The target is a LuxR C-terminal-related transcriptional regulator from Streptomycetaceae, or possibly one domain of it. Its site is largely helical, with charged side chains lying among leucines and a few residues contributed by loops. The binder is an antibody Fv. All structures and binding effects described here are computed, not measured.

Target sequence: MTHDHLDRLRIAADRTKGLSRRRAEVLDLIGKDFSNQEIAALLQIEERTVKAHTAALFEQLGVGSRIQLAQAALLCRLEDCT

Starting design: VH: EVQLVESGGGLVQPGGSLRLSCAASGFDIGRANIHWVRQAPGKGLEWLGEIFAKIGTTDYADSVKGRFTISADTSKNTAYLQMNSLRAEDTAVYYCARSFGSFGRKYLDYWGQGTLVTVSS VL: DIQMTQSPSSLSASVGDRVTITCRASQDIDDDLAWYQQKPGKAPKLLIYSASTLQSGVPSRFSGSGSGTDFTLTISSLQPEDFATYYCQQGYNRRPTFGQGTKVEIK

The predicted pose of the binder on its target:
Amino acid sequence: MTHDHLDRLRIAADRTKGLSRRRAEVLDLIGKDFSNQEIAALLQIEERTVKAHTAALFEQLGVGSRIQLAQAALLCRLEDCT
Amino acid sequence: EVQLVESGGGLVQPGGSLRLSCAASGFDIGRANIHWVRQAPGKGLEWLGEIFAKIGTTDYADSVKGRFTISADTSKNTAYLQMNSLRAEDTAVYYCARSFGSFGRKYLDYWGQGTLVTVSS
Amino acid sequence: DIQMTQSPSSLSASVGDRVTITCRASQDIDDDLAWYQQKPGKAPKLLIYSASTLQSGVPSRFSGSGSGTDFTLTISSLQPEDFATYYCQQGYNRRPTFGQGTKVEIK
């Protein structure tokens, strides 16, 4: 495990404080291992809207993969960052 | 079809202990938060605590912290409420309920039928 | 903890009446408010989440409004099956809390 990977996840977890409500909901469900289609059904929105939120999450949290989004969500839960 | 079924309620003496179970079906509790909520006879709803079963993190209401412990066994799709040092004021119907929100938006979309705990001499 | 105060504690109304129940939070909770219906001997049922979004299967005569600290549940035309106790609940922070409930009785 590299310092850079862990540092990026901690920064991403801290950045969750600035998320819009909808993006926080999407991130939370990614951390619970839901697919975009499942998230769309749970939030009663279109899957393309979930994809747009996911793309914004990559940019806003500074991570490059869905796995890193999930890791950031779980780390935030463990550290109680919201 | 989502279901939650509480069990383990009954009559217990003050100072006693009791363990409640919340058996879930139709969803994976590792994808959810499971909450315990109680309602004393003729009274309102009181949130007691929650667990995010995937990683085992918990939170508790001040009124039960230190006496009640929430746990989960994801392999059995079941959450538990261990109640110790029971008092008469713990007499209530105990519900378990599900939410998906961890960072806010904690809405309880499915509830079990409840199980009665009576604490009496 | 965020205190949730409902008003009134109880009310009586006739079938067809417009019923309004209010809920006040002790601090700004954005729109993180849910409403539940509970009939005697039954578990609570989620009616509304995010202050104004109806849960699937809930009749359109139910509506919710508000943000910040003041919230309202409205039943536009009371039906006999709406005789129940109603609770608000904030989901804003880590420790959800409920209002004390409002009992709706049919005259």

The prefixes H: and L: mark the binder's heavy and light chains, each numbered sequentially; unprefixed residues belong to the target. Every variant is compared with the working design, the best so far.

## Variant 1: H:Phe103Asn

H:Phe103, in CDR-H3, rests against Asp28, Ala73, Cys76 and Thr82. The predicted verdict on H:Phe103Asn is a loss. The variant has no reliable pose, so its contacts cannot be read, but a small polar amide is probably a poor substitute for a ring on this partly nonpolar patch.

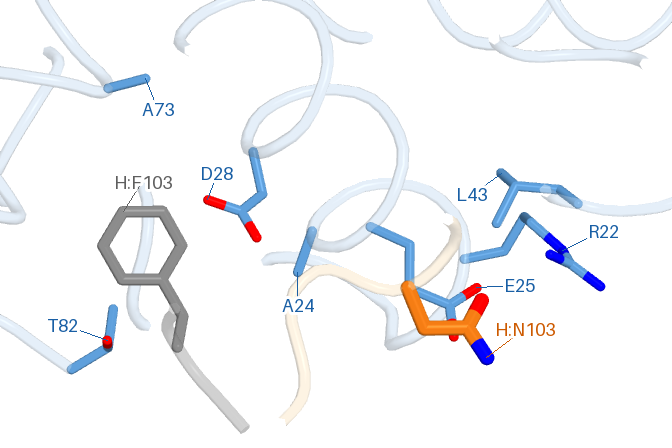
H:Phe103Asn overlaid on the earlier pose near Asp28, Ala73 and Thr82, with the old side chain gray, the new one orange and target residues blue. The close-ups each come from a single predicted structure, whose polar contacts are dashed; a bond that most other predictions lack is treated as absent in the text.

## Variant 2: H:Arg31Gly

H:Arg31, in CDR-H1, lies against Lys32 and Phe34, hydrogen-bonds to the Asp33 backbone and forms a salt bridge with Glu38. H:Arg31Gly is expected to lower affinity. No dependable pose emerges. Glycine offers neither reach nor charge, and presumably forfeits all these side-chain interactions at once.

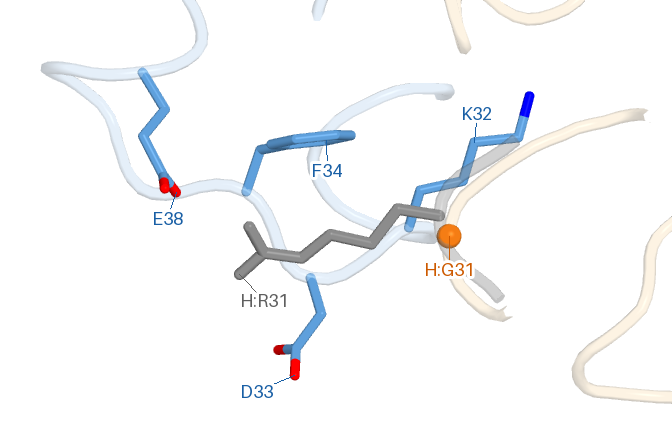
H:Arg31Gly overlaid on the earlier pose, with Lys32, Asp33, Phe34 and Glu38.

## Variant 3: H:Arg105Lys

H:Arg105, in CDR-H3, pairs with Glu25 while pressing against the like-charged Arg21. If we introduce H:Arg105Lys, predicted binding holds steady. The lysine sits near Arg22 without the Glu25 bridge. Elsewhere, L:Asp31 loses its bridge to Arg21, while the L:Tyr92 backbone gains a hydrogen bond to that residue. Such exchanges may roughly cancel, and the arginine stays.

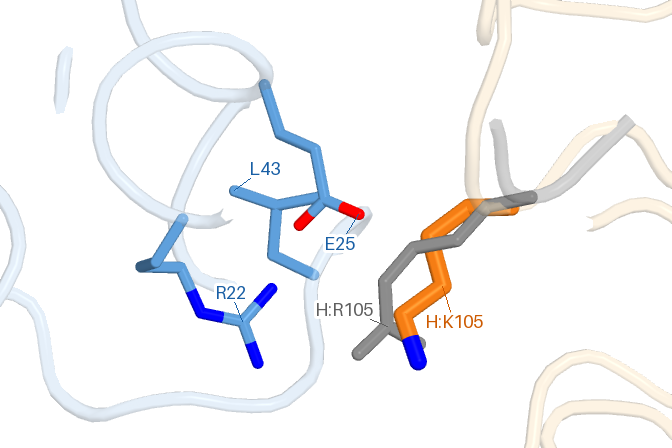
H:Arg105Lys with Arg22, Glu25 and Leu43, the old binder overlaid on the new pose.

## Variant 4: H:Ile51Leu

H:Ile51, in CDR-H2, only grazes Arg77. Exchanging it for its isomer, H:Ile51Leu, leaves modelled binding as it is. The leucine makes no consistent target contact, suggesting that this position contributes little directly. The working design is unchanged.

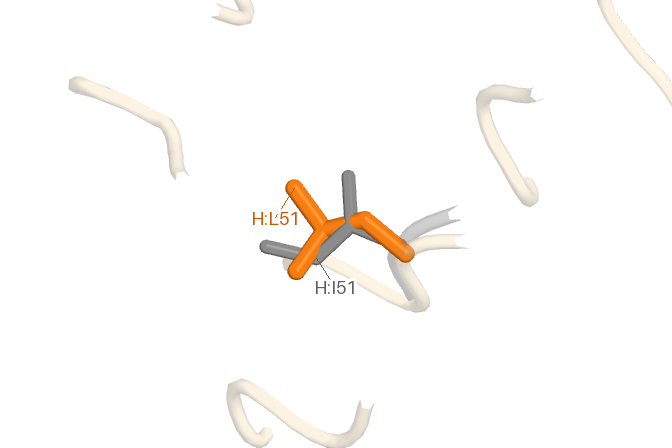
H:Ile51Leu, with no target residue near enough to be drawn.

## Variant 5: L:Asp31Gln

L:Asp31, in CDR-L1, forms a salt bridge with Arg21. For L:Asp31Gln, the computed verdict is neutral. Glutamine hardly reaches Arg21, and the bridge from H:Glu50 to Arg77 also lapses. Neighboring L:Asp32 still pairs with Arg21, which may make one acid dispensable. The mutation is not kept.

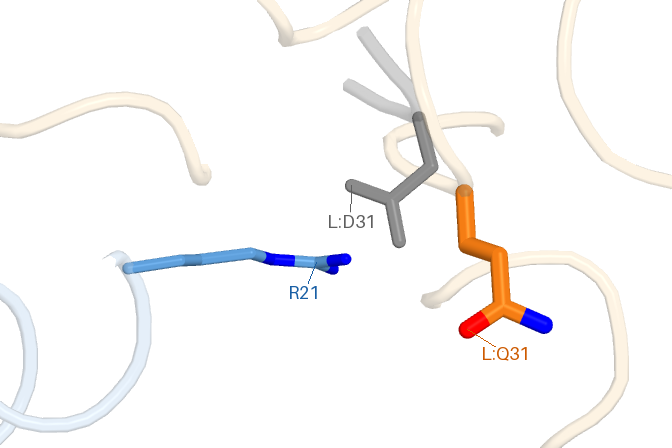
L:Asp31Gln beside Arg21.

## Variant 6: H:Phe103Gly

H:Phe103Gly removes the side chain that covers Asp28, Ala73, Cys76 and Thr82. The mutation is expected to reduce affinity. As with asparagine, the pose is uncertain. Both results point to a need for nonpolar bulk here, although glycine may also loosen the loop.

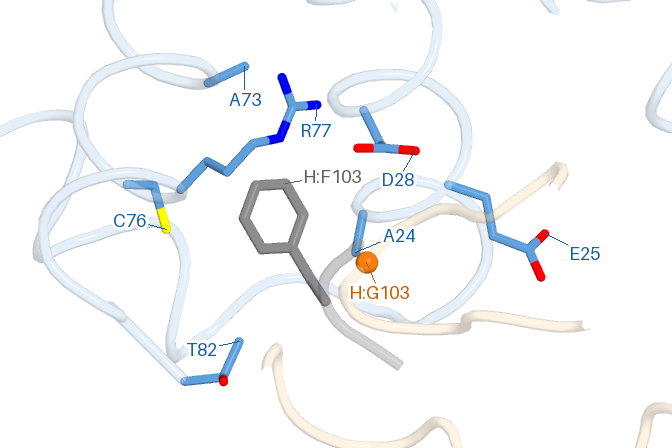
H:Phe103Gly with Asp28, Ala73, Cys76, Arg77 and Thr82.

## Variant 7: H:Arg31Glu/H:Phe52Asn

H:Arg31 engages Lys32, Asp33, Phe34 and Glu38, while H:Phe52, in CDR-H2, lies against Lys32, Leu74 and Arg77. With H:Arg31Glu/H:Phe52Asn, we see looser predicted binding. The complex cannot be placed with confidence. Glutamate could repel Glu38 and asparagine gives up an aromatic surface, but their effects cannot be separated.

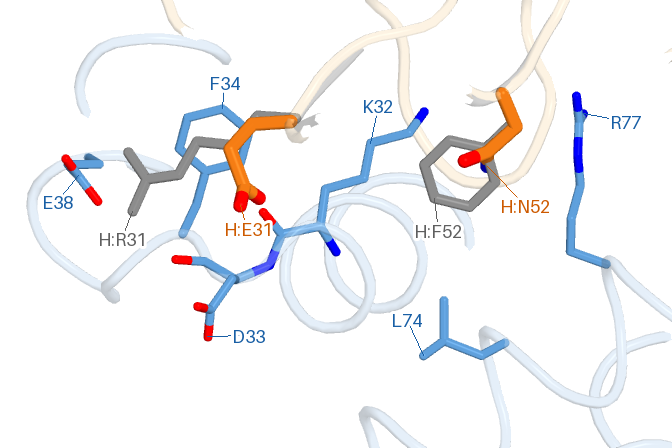
H:Arg31Glu/H:Phe52Asn overlaid on the earlier pose, with Lys32, Phe34, Glu38, Leu74 and Arg77.

## Variant 8: H:Asn33Asp

H:Asn33, in CDR-H1, hydrogen-bonds to Lys32. Turning its amide into an acid, H:Asn33Asp, strengthens modelled binding. The aspartate forms salt bridges with both Lys32 and Arg77. These apparently outweigh the nearby negative charge of Asp28 and several lost contacts, including those of H:Glu50 and H:Thr57 with Arg77. This variant becomes the working design.

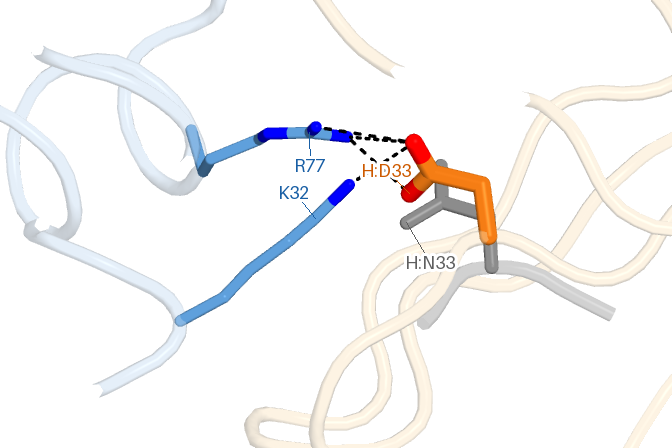
H:Asn33Asp with Lys32 and Arg77.

## Variant 9: H:Phe52Ile/L:Asp31Glu

H:Phe52 spans Lys32, Leu74 and Arg77, and L:Asp31 pairs with Arg21. The prediction for H:Phe52Ile/L:Asp31Glu is a loss. Isoleucine retains only Arg77, and glutamate scarcely meets Arg21. Since glutamine was tolerated at L:31, the missing ring is the likelier cause, though neither mutation is tested alone.

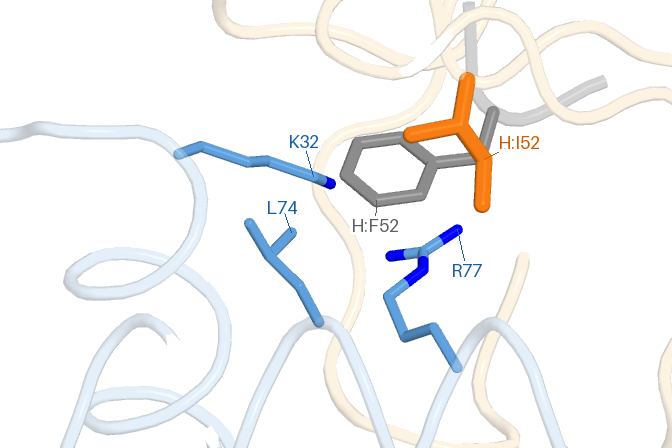
H:Phe52Ile with Lys32, Leu74 and Arg77.

## Variant 10: H:Gly101Leu

H:Gly101, in CDR-H3, just brushes Asp28 and Lys32. H:Gly101Leu is expected to raise affinity by a large margin. Leucine settles against Glu25, Asp28 and Leu29, while H:Ser102 regains a backbone hydrogen bond to Asp28 and H:Thr57 its bond to Arg77. The new side chain probably fills vacant space along the helix, burying Leu29 and the carbon stems of the two acids. It joins H:Asn33Asp in the working design.

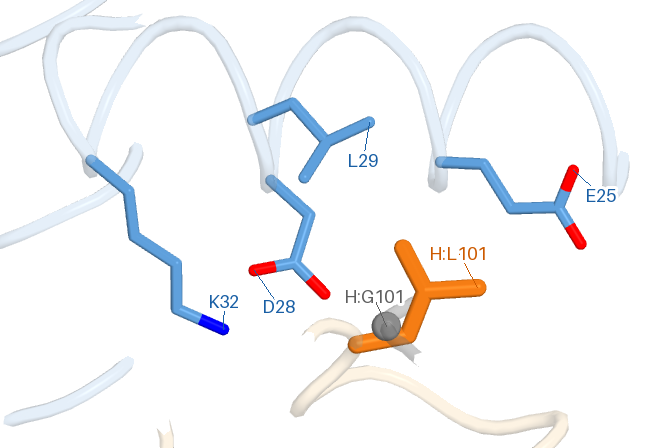
H:Gly101Leu with Glu25, Asp28, Leu29 and Lys32.

## Variant 11: H:Thr57Ser

H:Thr57, in CDR-H2, hydrogen-bonds to Arg77 and touches Leu78. When we introduce H:Thr57Ser, computed binding stays about level. Serine makes only glancing contact with either residue, so the threonine's interactions seem to count for little. The mutation is set aside.

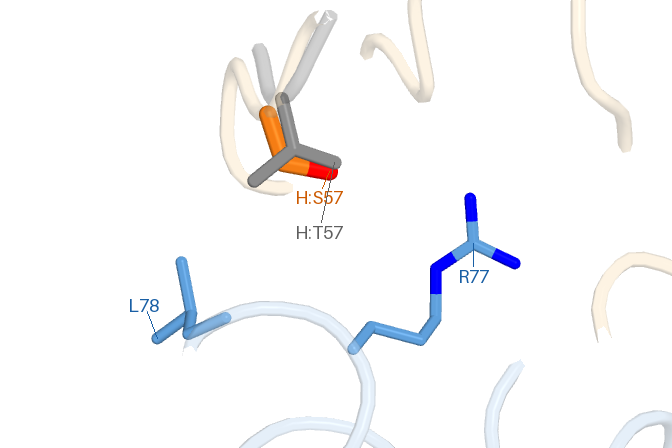
H:Thr57Ser with Arg77 and Leu78.

## Variant 12: L:Asp30Asn

In the working design, L:Asp30 of CDR-L1 also bridges to Arg21. Removing its charge, L:Asp30Asn, leaves predicted binding essentially unchanged. Asparagine only skims Arg21, but the acids at L:31 and L:32 remain and may compensate. The aspartate stays.

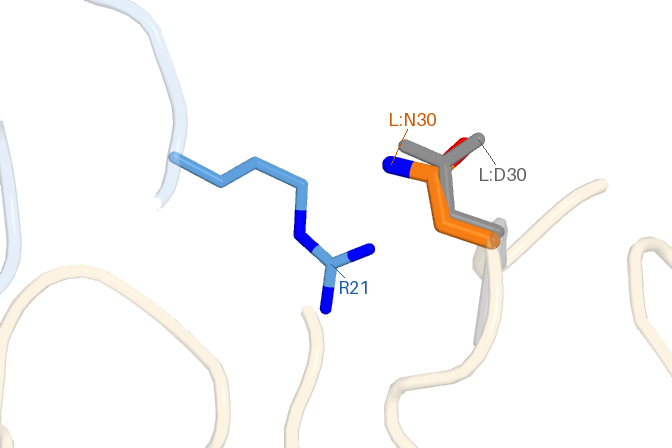
L:Asp30Asn beside Arg21.

## Variant 13: H:Phe100Leu

H:Phe100, in CDR-H3, lies against Phe34 and Leu42, and its backbone hydrogen-bonds to Lys32. The modelled verdict on H:Phe100Leu is neutral. The backbone bond survives but the packing does not, and the links from H:Asp33 to Lys32 and H:Thr57 to Arg77 disappear. The contacts do not explain why this costs so little. Phenylalanine is retained.

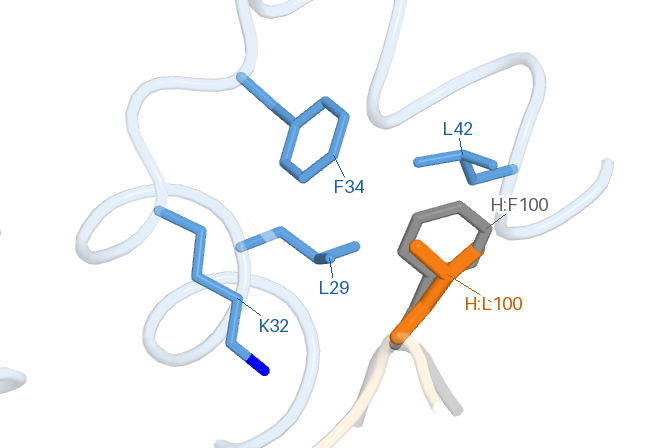
H:Phe100Leu with Leu29, Lys32, Phe34 and Leu42.

## Variant 14: H:Phe100Leu/H:Gly104Ser

The same replacement of the ring beside Phe34 and Leu42 is paired with a mutation at H:Gly104, which has no lasting target contact. H:Phe100Leu/H:Gly104Ser is expected to leave affinity intact. The leucine behaves as before, the serine stays clear of the target, and L:Arg94 gains a hydrogen bond to Thr82. Serine appears to add little, and neither mutation is kept.

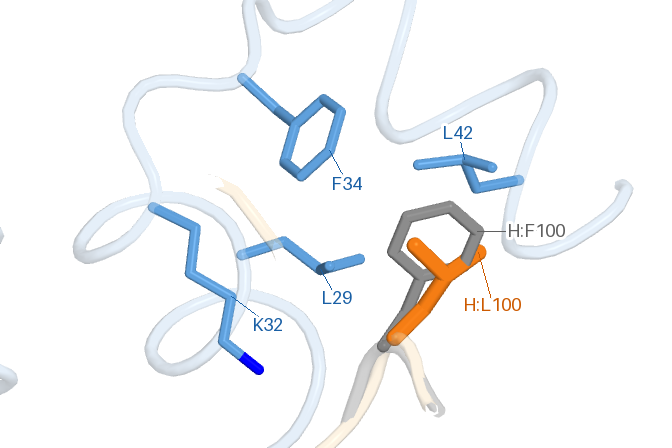
H:Phe100Leu in the double variant, with Leu29, Lys32, Phe34 and Leu42.

## Variant 15: H:Lys106Arg

H:Lys106, in CDR-H3, sits close to the like-charged Arg77. With H:Lys106Arg, we see steady predicted binding. Arginine remains near Arg77, and L:Arg94 now approaches it too. The swap preserves the positive charge and presumably any repulsion with it. The working design keeps lysine.

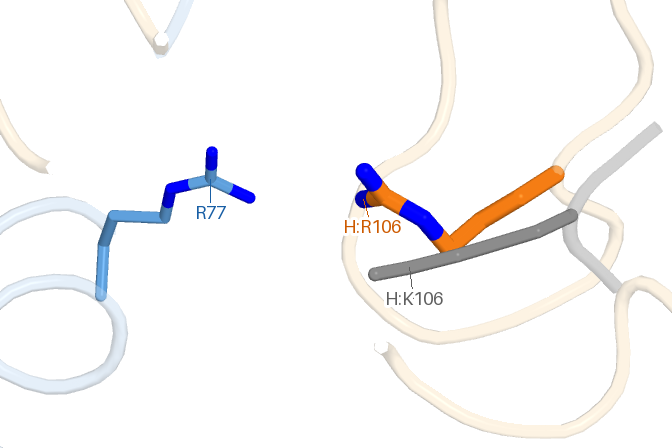
H:Lys106Arg beside Arg77.

## Variant 16: H:Ala32Val/H:Thr57Tyr

H:Ala32, in CDR-H1, has no regular target contact, while H:Thr57 bonds to Arg77 and touches Leu78. The paired exchange, H:Ala32Val/H:Thr57Tyr, strengthens computed binding. Valine stays off the target, tyrosine lies against Arg77, and H:Asp33 loses its bridge to Lys32. An aromatic face suits arginine and could offer more than threonine or serine, but valine might equally help by shaping its loop. Neither can be credited alone, and both are carried forward.

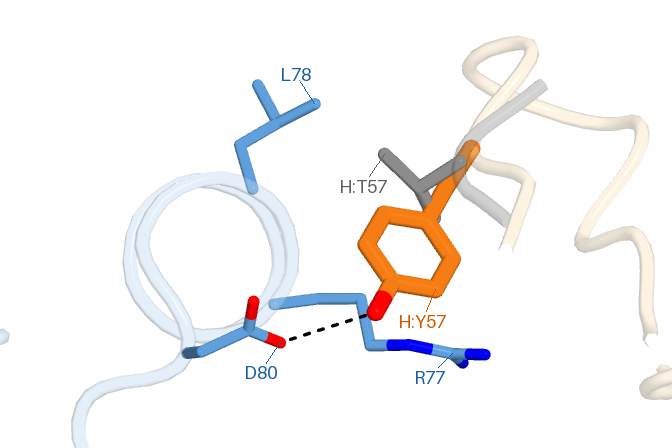
H:Thr57Tyr with Arg77, Leu78 and Asp80.

## What the target asks of a binder

The best design combines H:Ala32Val, H:Asn33Asp, H:Thr57Tyr and H:Gly101Leu. Its interface is modelled with confidence, and its predicted binding is far better than that of the starting design.

Final design: VH: EVQLVESGGGLVQPGGSLRLSCAASGFDIGRVDIHWVRQAPGKGLEWLGEIFAKIGYTDYADSVKGRFTISADTSKNTAYLQMNSLRAEDTAVYYCARSFLSFGRKYLDYWGQGTLVTVSS VL: DIQMTQSPSSLSASVGDRVTITCRASQDIDDDLAWYQQKPGKAPKLLIYSASTLQSGVPSRFSGSGSGTDFTLTISSLQPEDFATYYCQQGYNRRPTFGQGTKVEIK

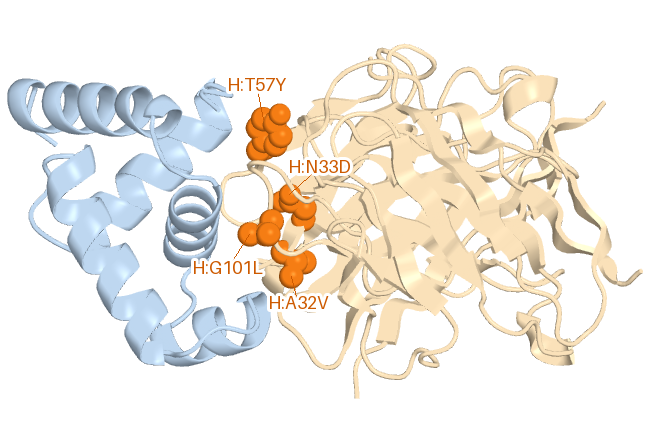
The final complex, with the target pale blue, the binder pale orange and side chains that differ from the start as orange spheres.

The predictions favor nonpolar bulk in CDR-H3: leucine at H:101 against Glu25, Asp28 and Leu29, and phenylalanine at H:103 against Ala73 and Cys76. They also favor arginine at H:31, reaching Asp33, Phe34 and Glu38, and aspartate at H:33, which in the final model joins H:Glu50 in pairing with Arg77. Rings at H:52 and H:57 lie against that same arginine, though support for them comes only from double variants.

The acids of CDR-L1 complement Arg21, yet either L:Asp30 or L:Asp31 can be neutralized at little predicted cost. The conservative swaps tried at H:51, H:100, H:105 and H:106 are likewise tolerated without gain. What the predictions advise against is a small or polar residue at H:103, stripping the side chain from H:31, and, less certainly, reversing that charge or giving up the ring at H:52.